The target was a YdhG-like domain-containing protein from the Terrabacteria group.

Target sequence: MSTKQPAMSPSDQPVTEVLDRATGPRRAEADELLAMFGEVSGAPPVVWAGRIIGFGEYRYRYESGRTGLSPRLAFAPGSTKHTIYLPEHFAERWPDLLSQLGPHDASKVCLYLKRLTGVDRGVLRELLERTLAETPSTTS

Starting minibinder sequence: GIEELYQFLKKNKDKLSEKELKEILRKFFKEEFKNYDKESFKHFFRDVVMLMKGLGFLFKVEDEFEKEKDKYIEYLKNQ

Co-folded model of the target and the binder:
Amino acid sequence: MSTKQPAMSPSDQPVTEVLDRATGPRRAEADELLAMFGEVSGAPPVVWAGRIIGFGEYRYRYESGRTGLSPRLAFAPGSTKHTIYLPEHFAERWPDLLSQLGPHDASKVCLYLKRLTGVDRGVLRELLERTLAETPSTTS
Amino acid sequence: GIEELYQFLKKNKDKLSEKELKEILRKFFKEEFKNYDKESFKHFFRDVVMLMKGLGFLFKVEDEFEKEKDKYIEYLKNQ
Repeated sequence: MSTKQPAMSPSDQPVTEVLDRATGPRRAEADELLAMFGEVSGAPPVVWAGRIIGFGEYRYRYESGRTGLSPRLAFAPGSTKHTIYLPEHFAERWPDLLSQLGPHDASKVCLYLKRLTGVDRGVLRELLERTLAETPSTTS
Repeated sequence: GIEELYQFLKKNKDKLSEKELKEILRKFFKEEFKNYDKESFKHFFRDVVMLMKGLGFLFKVEDEFEKEKDKYIEYLKNQ
């Protein structure tokens, strides 16, 4: 049965093509993030939207009746920084975790890590676990 | 909706300046925000950020996009 896919959907693009967007020392760091996200989520990596490596899927519904599909955890490797997608307002909600994380920048939905040097991996894992708690799989 | 925006940008992104892209996004957000409550918006907004990042022009535009998102969110809070 043919139905229109949501704009946000998994693809069959090779994950290595997205990982290779990280250059220099960030390439090995992208491998580390891939492993961490996979371990925390228990899900295989899948490319979303051309440049996002996502893990797991969750479906949500707007009050209008429109639906959406999103990865439960996601990051985007890059040549200058890694982008990690976290719940809206995470920095205001979890300031103690961010104060312990190490070097970073944050927006309302993105955590930016220029390098993993100095980043506390346990704190990062905790942020991912909290993200999973807010994106429960509807198909688990 | 978001599907129409994504397909339009995918087709036309190489023809548009950064300034034009930001204006298109602002107009899109303004129209979409009218139809959503605050809780529904958080998933929608995160998806828009992911899609723009996925199109590849978001690395430099991403910081400007986040600033404009904050303005749109404050607009909604003041409605």

All structures, and every gain, loss or lack of effect described here, were estimated by computation rather than measured.

The first variant, p.Glu32Asn/p.Phe33Leu/p.His43Asp, ranked worse than the starting design, which remained the current lead. In the binder, Glu32 of helix 2 had formed a salt bridge with target Arg66, while Phe33 made no stable contact. His43 of helix 3 had lain against target Tyr58 and Tyr60 and hydrogen-bonded to Tyr58. Aspartate probably suited those rings poorly, but the variant could not be placed reliably, and the loss of charge at position 32 may also have mattered.

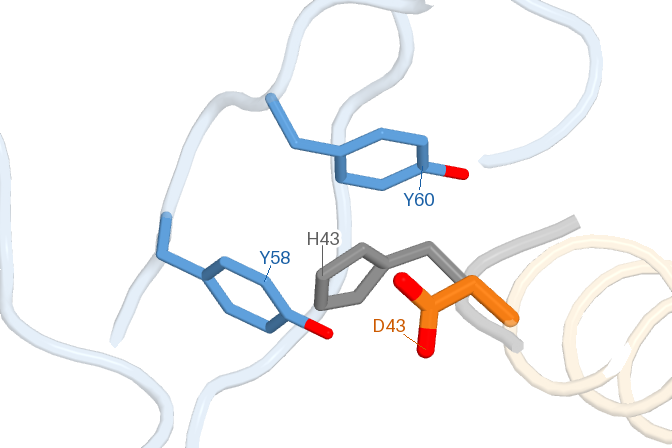
The p.His43Asp change beside target Tyr58 and Tyr60, overlaid on the earlier pose, with the old side chain gray, the new one orange and target residues blue. Here and below, any dashes link polar atoms that lie close in one sampled model; a bond that most other predictions lack is treated as absent in the text.

Predicted binding was weaker for p.Glu3Lys/p.Asp37Gly/p.Met50Ile. Binder Met50 had reached from helix 3 to target Met8, Pro71 and Tyr85, while Glu3 touched target Ala7 and Asp37 lay near the similarly charged target Glu63. The new contacts were uncertain. Branched isoleucine may have lacked the reach of methionine, outweighing any relief of repulsion at position 37.

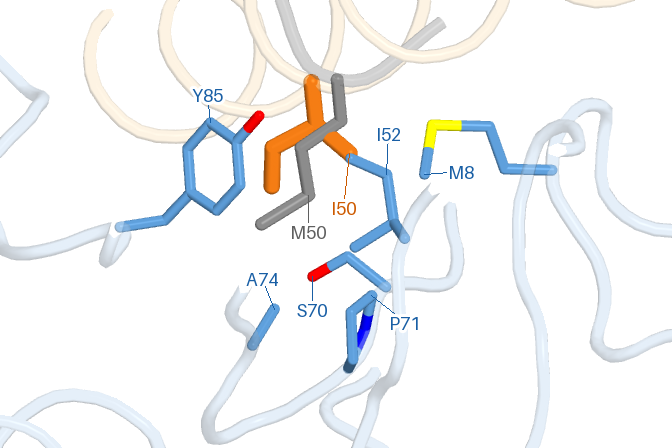
The p.Met50Ile change among target Met8, Ile52, Pro71 and Tyr85.

The single change p.Gly1Trp was predicted to be neutral and was not retained. The binder's N-terminal glycine had only grazed target Arg66. Tryptophan can stack against arginine, but no dependable model of the complex showed it doing so.

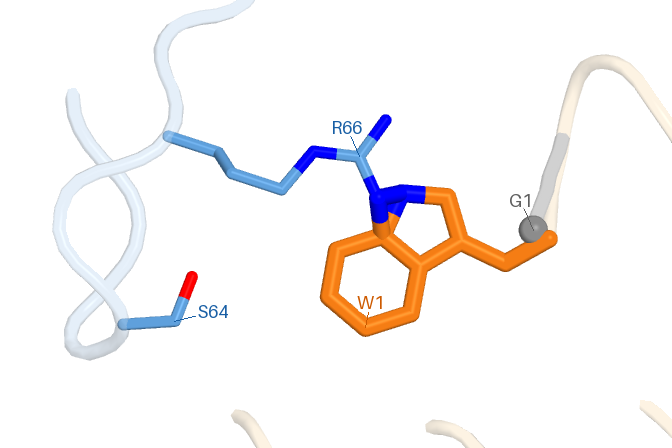
The p.Gly1Trp change near target Ser64 and Arg66.

Variant p.Gly1Tyr/p.Phe45Met/p.Met50Glu/p.Leu51Phe was computed to be unfavorable. Besides the terminus, it altered the hydrophobic face of binder helix 3, where Phe45 had met target Val109, and Leu51, next to Met50, had covered target Ala7 and Met8. Burying a glutamate near target Pro71 and Tyr85 was a plausible cost, although the new arrangement was unresolved.

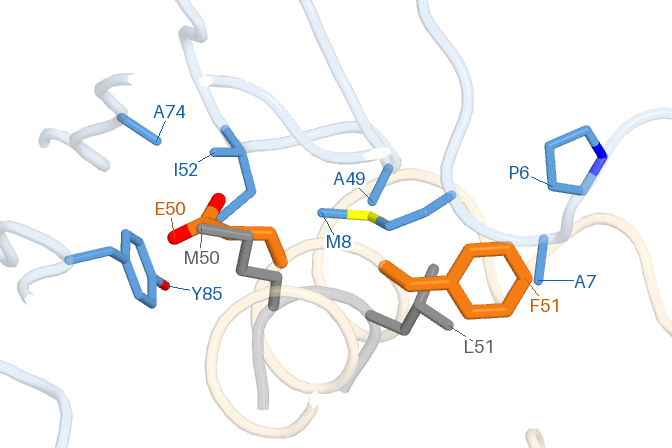
The p.Met50Glu/p.Leu51Phe changes, overlaid on the earlier pose, with target Ala7, Met8, Ile52 and Tyr85.

The combination p.Tyr6Met/p.His43Val/p.Arg46Tyr was predicted to be deleterious. Tyr6 of binder helix 1 had rested on target Ala7, and binder His43 and Arg46 had both hydrogen-bonded to target Tyr58. A valine side chain cannot make that bond, and tyrosine lacks arginine's charge and flexibility. Disrupted polar contacts were therefore a reasonable explanation, with no reliable structure to confirm it.

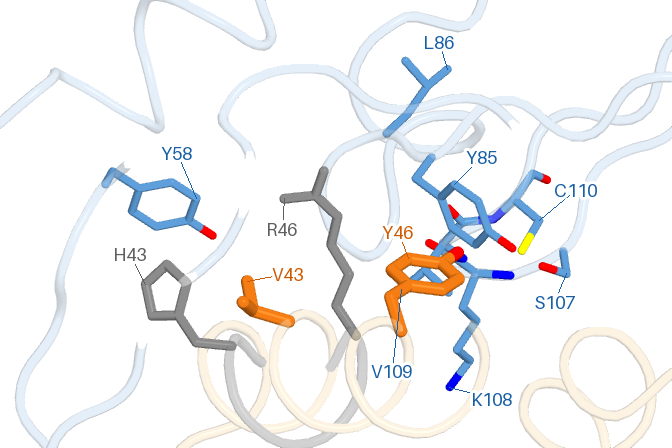
The p.His43Val/p.Arg46Tyr changes, overlaid on the earlier pose, with target Tyr58, Tyr85 and Val109.

With p.Asp37Ser/p.Leu51Gly/p.Asp63Ile, the design ranked worse. Binder Asp63, in helix 4, had no persistent partner, and Ser37 removed a negative charge near target Glu63. Gly51, however, lacked the side chain that had covered target Ala7 and Met8, and glycine tends to loosen helices. This seemed the likeliest liability, though the variant's placement was uncertain.

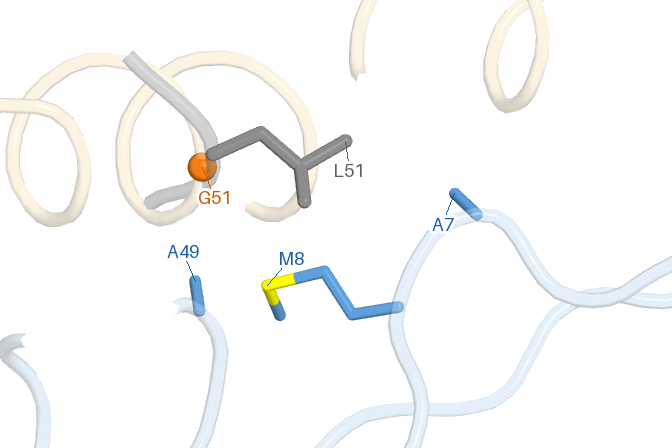
The p.Leu51Gly change facing target Ala7, Met8 and Ala49.

On its own, p.Asp47Trp was predicted to be harmful. Asp47 of binder helix 3 had hydrogen-bonded to target Tyr60 and Ser70 while fitting against target Met8 and Tyr60. A compact carboxylate is well suited to accepting bonds from such hydroxyl groups. Tryptophan, for which no clear position emerged, probably forfeited those bonds and crowded the site.

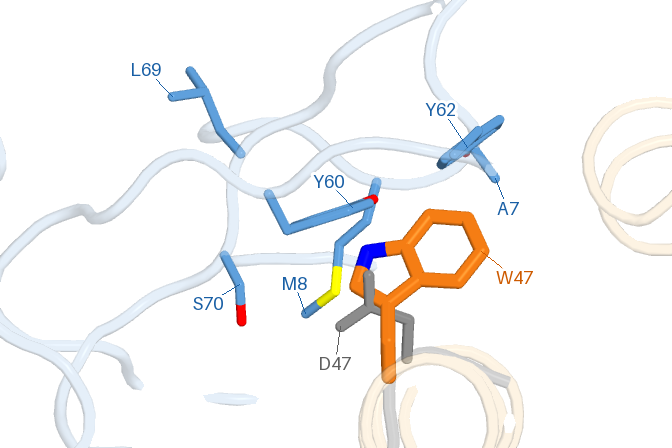
The p.Asp47Trp change with target Met8, Tyr60, Tyr62 and Ser70.

Variant p.Glu32Ile/p.His43Trp/p.Phe44Gln/p.Glu62Ala had weaker predicted binding. It removed the acid paired with target Arg66, enlarged the ring beside target Tyr58 and Tyr60, and put a polar amide where binder Phe44 had leaned on target Tyr62. Binder Glu62 had only brushed target Cys110. Disturbed aromatic packing may have contributed, but the modelled complex was too uncertain to tell.

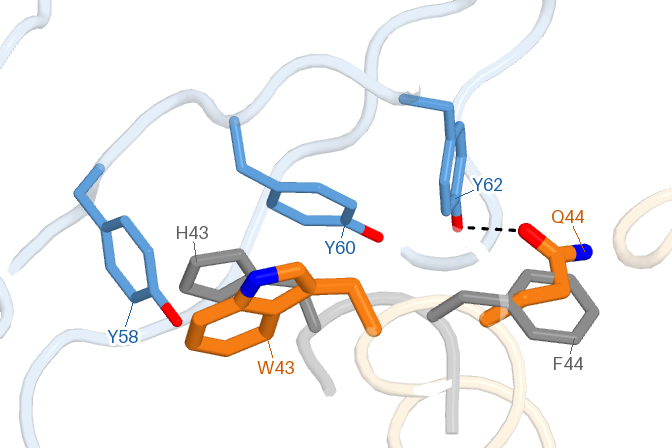
The p.His43Trp/p.Phe44Gln changes against target Tyr58, Tyr60 and Tyr62.

The set p.Gly54Tyr/p.Asp63Phe/p.Glu66Ile was computed to be unfavorable. Binder Gly54, late in helix 3, had made marginal contact with target Ala49 and Arg51, as had Glu66 of helix 4 with target Lys108. No trustworthy pose was obtained. Tyrosine may have been too large for position 54, and replacing the helix 4 acids may have reduced attraction to the lysine.

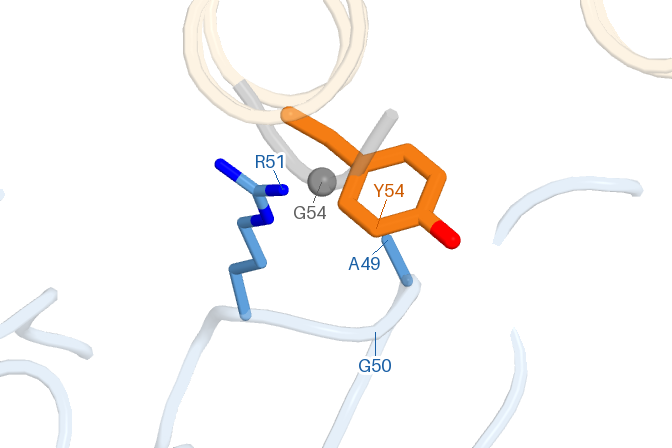
The p.Gly54Tyr change, overlaid on the earlier pose, near target Ala49, Gly50 and Arg51.

Variant p.Leu51Pro/p.Leu55Phe/p.Gly56Gln/p.Ile73Phe ranked worse than the current lead. Binder Leu55 and Gly56 had scarcely reached target Arg51, and Ile73 had no consistent contact, so Leu51 was the only substantial interface residue affected. Proline there could have distorted helix 3 and reduced packing on target Ala7 and Met8, although the new geometry remained undetermined.

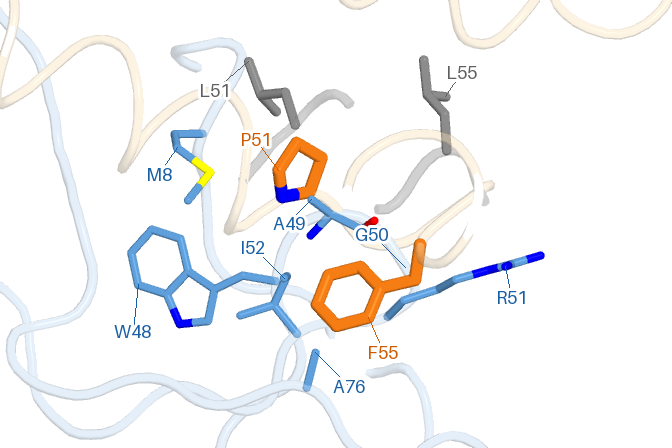
The p.Leu51Pro/p.Leu55Phe changes, overlaid on the earlier pose, with target Met8, Ala49, Arg51 and Ile52.

The lone change p.Val49Phe was predicted to be deleterious. Val49 of binder helix 3 had sat against Val109 in a target loop, and the variant had no well-defined binding mode. Because phenylalanine is also hydrophobic, the result suggested a limit on size or shape at this contact.

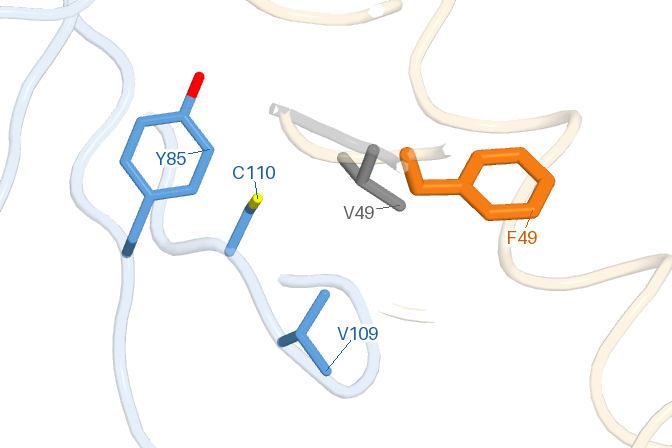
The p.Val49Phe change beside target Tyr85, Val109 and Cys110.

For p.Gly1Pro/p.Asp37Asn/p.His43Asn/p.Glu66Leu, predicted binding was weaker. The changes altered the binder's terminus, removed its acids near target Glu63 and Lys108, and replaced the His43 ring. Asparagine can hydrogen-bond but offers less surface to target Tyr58 and Tyr60. Polarity alone may thus have been insufficient at position 43, a tentative reading given the accompanying changes and an unreliable pose.

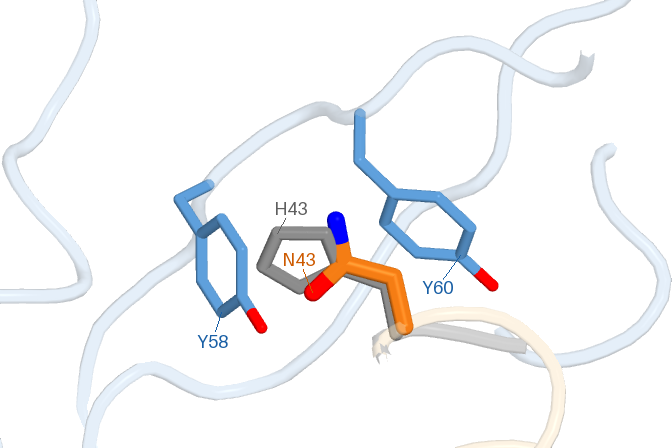
The p.His43Asn change with target Tyr58 and Tyr60.

Variant p.Ile2Met/p.His43Tyr/p.Gly56Trp/p.Glu66Asn was predicted to be harmful. Binder Ile2, Gly56 and Glu66 had been at the fringe of the interface, whereas His43 had directly engaged target Tyr58 and Tyr60. The new contacts could not be assigned. Aspartate, valine, tryptophan, asparagine and tyrosine at position 43 had all appeared in lower-ranked variants, suggesting a preference for histidine's small polar ring, although none was tested alone.

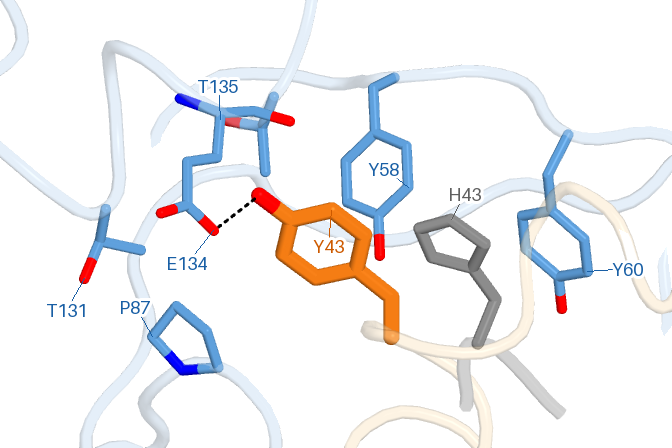
The p.His43Tyr change with target Tyr58, Tyr60, Thr131 and Glu134.

The single change p.Lys42His ranked far better and replaced the starting design as the current lead. Lys42 of binder helix 3 had lain against Glu88 in a target loop without forming a salt bridge, and histidine kept that contact. New packing appeared elsewhere: binder Phe45 with target Glu88, binder Lys53 with target Cys110, and binder Glu66 with target Lys108. The local contact did not explain so large a gain. The shorter, flatter side chain may have let helices 3 and 4 settle more closely onto the target's loops.

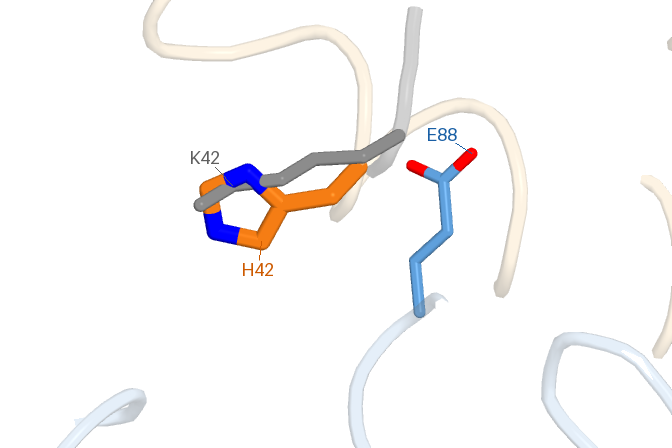
The p.Lys42His change beside target Glu88.

On the His42 background, p.Gly1Glu/p.Arg46Phe/p.Lys69His was computed to be highly unfavorable. In the current lead, binder Arg46 hydrogen-bonded to target Ser70 and the backbone of target Pro71 and Tyr85, while lying along Tyr85 and Val109. Lys69 of binder helix 4 formed a salt bridge with target Glu88. The variant could not be positioned with confidence. Phenylalanine could supply none of arginine's side-chain hydrogen bonds, and a mostly uncharged histidine probably weakened the salt bridge, so either could have contributed.

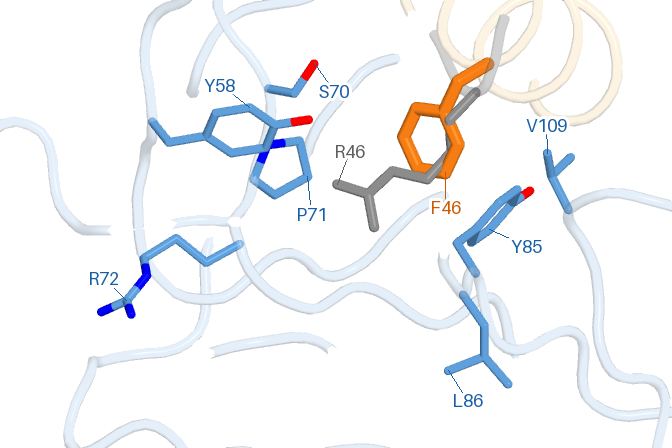
The p.Arg46Phe change among target Ser70, Pro71, Tyr85 and Val109.

Predicted binding was far weaker with p.Glu66Lys alone. Binder Glu66 had rested against target Lys108, and the reversal put a positive side chain at a position facing another positive charge. Repulsion was the simplest inference, although no dependable structure of the variant was available to show it.

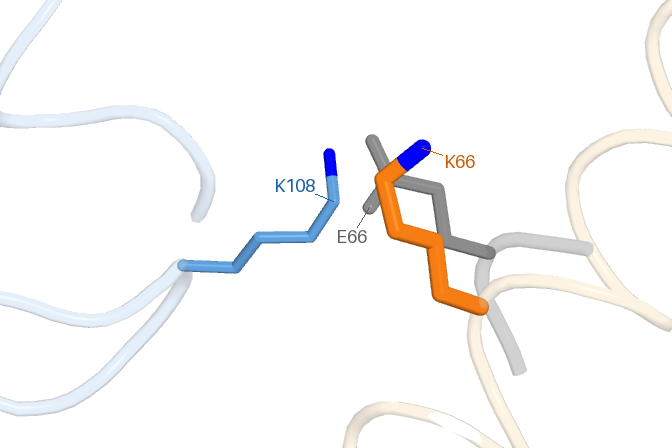
The p.Glu66Lys change opposite target Lys108.

Variant p.Glu3Met/p.Asp37His/p.Gly54Gln was predicted to be strongly deleterious. In the current lead, binder Glu3 touched target Pro6 and hydrogen-bonded to the backbone of target Ala7, Asp37 contacted target Glu63, and Gly54 just reached target Arg51. Methionine may have loosened the hold on the target's N-terminal loop, and glutamine, like tyrosine earlier, may have been too bulky at position 54. The uncertain pose left both possibilities open.

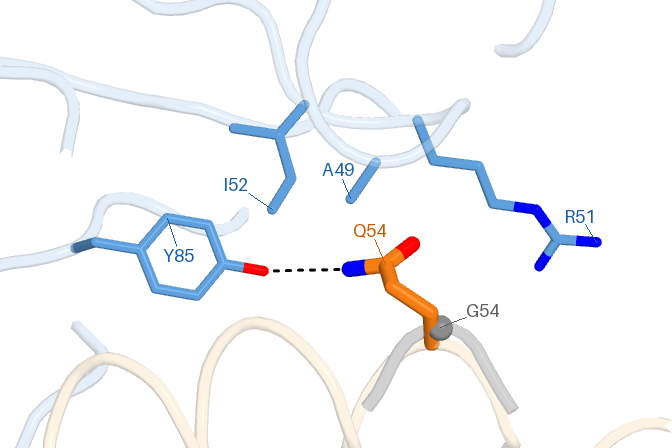
The p.Gly54Gln change near target Ala49, Arg51, Ile52 and Tyr85.

The combination p.Asn35Lys/p.Tyr36Val/p.Gly54Ala was predicted to be beneficial and became the current lead, with His42 retained. Binder Asn35 and Tyr36 had only skimmed the target strand around Glu63. Lys35 and Val36 now both packed against target Tyr62, and main-chain hydrogen bonds joined binder Lys35 to target Glu63 and binder Asp37 to target Arg61. Binder Ser40 also met target Tyr60. These contacts suggested that the end of helix 2 and the following loop had aligned with the strand's edge.

In binder helix 3, Ala54 made a fuller contact with target Arg51 than glycine had. Its methyl group plausibly filled a small gap while stabilizing the helix, but the gain could not be assigned to any one change.

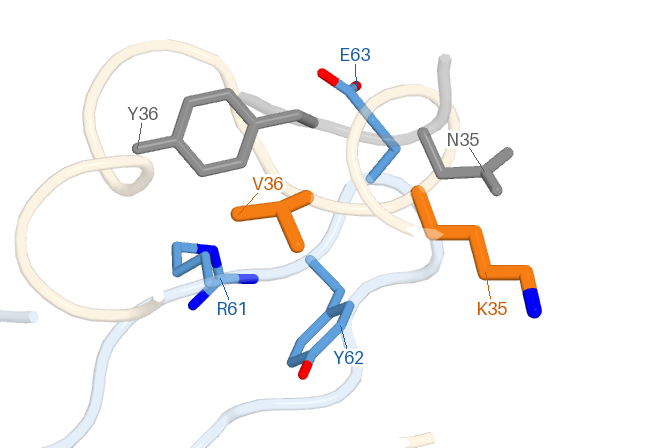
The p.Asn35Lys/p.Tyr36Val changes alongside target Arg61, Tyr62 and Glu63.

Built on that design, p.Phe33Ile/p.Val36Tyr/p.Phe59Asp/p.Lys69Tyr had far stronger predicted binding and took over as the current lead. In binder helix 4, Phe59 had lacked a regular partner, whereas Asp59 formed a salt bridge with target Lys81. Tyr69 exchanged the lysine's salt bridge with target Glu88 for a hydrogen bond and laid its ring against target His89 and Lys108. Binder Ile33, like Phe33, made no lasting contact, and the restored Tyr36 met target Tyr62 as valine had.

Elsewhere, binder Lys35 gained packing against target Glu63, and binder Lys53 came against target Arg51 despite their like charges. Binder Asp37 lost its packing and main-chain bond with target Arg61, but also its proximity to the negative charge of target Glu63. Better engagement of helix 4 was a likely source of the improvement, although the changes were not tested separately.

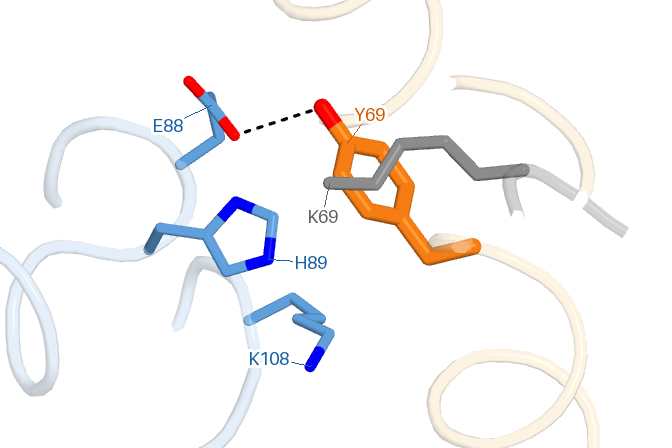
The p.Lys69Tyr change with target Glu88, His89 and Lys108, the old binder overlaid on the new pose.

This variant was the best overall and ranked far better than the starting design, with a confidently modelled interface. Its net changes were p.Phe33Ile/p.Asn35Lys/p.Lys42His/p.Gly54Ala/p.Phe59Asp/p.Lys69Tyr.

Final sequence: GIEELYQFLKKNKDKLSEKELKEILRKFFKEEIKKYDKESFHHFFRDVVMLMKALGFLDKVEDEFEKEYDKYIEYLKNQ

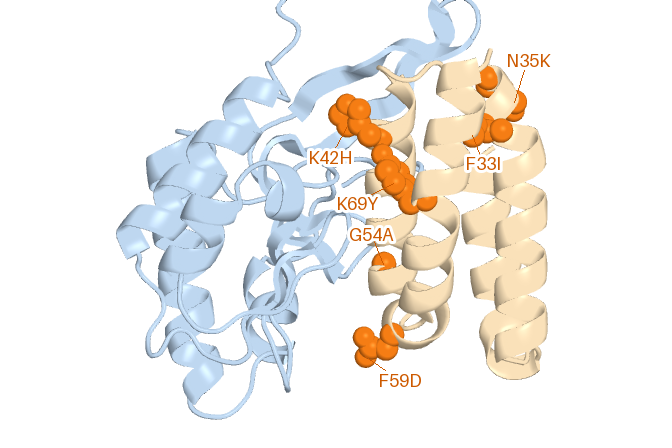
The whole final complex, with the target pale blue, the binder pale orange and side chains differing from the start as orange spheres.

The predictions favored a binder whose helix 3 carried the interface with closely fitted polar and hydrophobic side chains. Histidine at 42, against target Glu88, was the only gain traced to a single change. Binder His43 supplied a small polar ring for target Tyr58 and Tyr60, Arg46 a long hydrogen-bond donor for target Ser70 and the Pro71 backbone, and Asp47 a compact acceptor for target Tyr60 and Ser70. Around them, binder Phe44 covered target Tyr60, Phe45 and Val49 met target Val109, Met50 reached target Ile52, Pro71 and Tyr85, and Leu51 covered target Ala7 and Met8. Position 54 appeared to need a small residue such as alanine.

On the flanks, the favored binder placed the helix 4 acids Asp59, Glu66 and Asp70 toward target Lys81 and Lys108, with Glu62 hydrogen-bonded to target Ser107 and Tyr112 and a tyrosine at 69 beside target Glu88 and His89. Binder Lys35 and Tyr36 lined the target strand at Tyr62 and Glu63, while binder Glu3 and Tyr6 held the target's N-terminal loop. The single changes argued against tryptophan at 47, phenylalanine at 49 and, most strongly, a positive charge at 66. Less directly, the combined changes argued against replacing His43, Arg46 or Met50, putting glycine or proline at 51, or placing a large side chain at 54.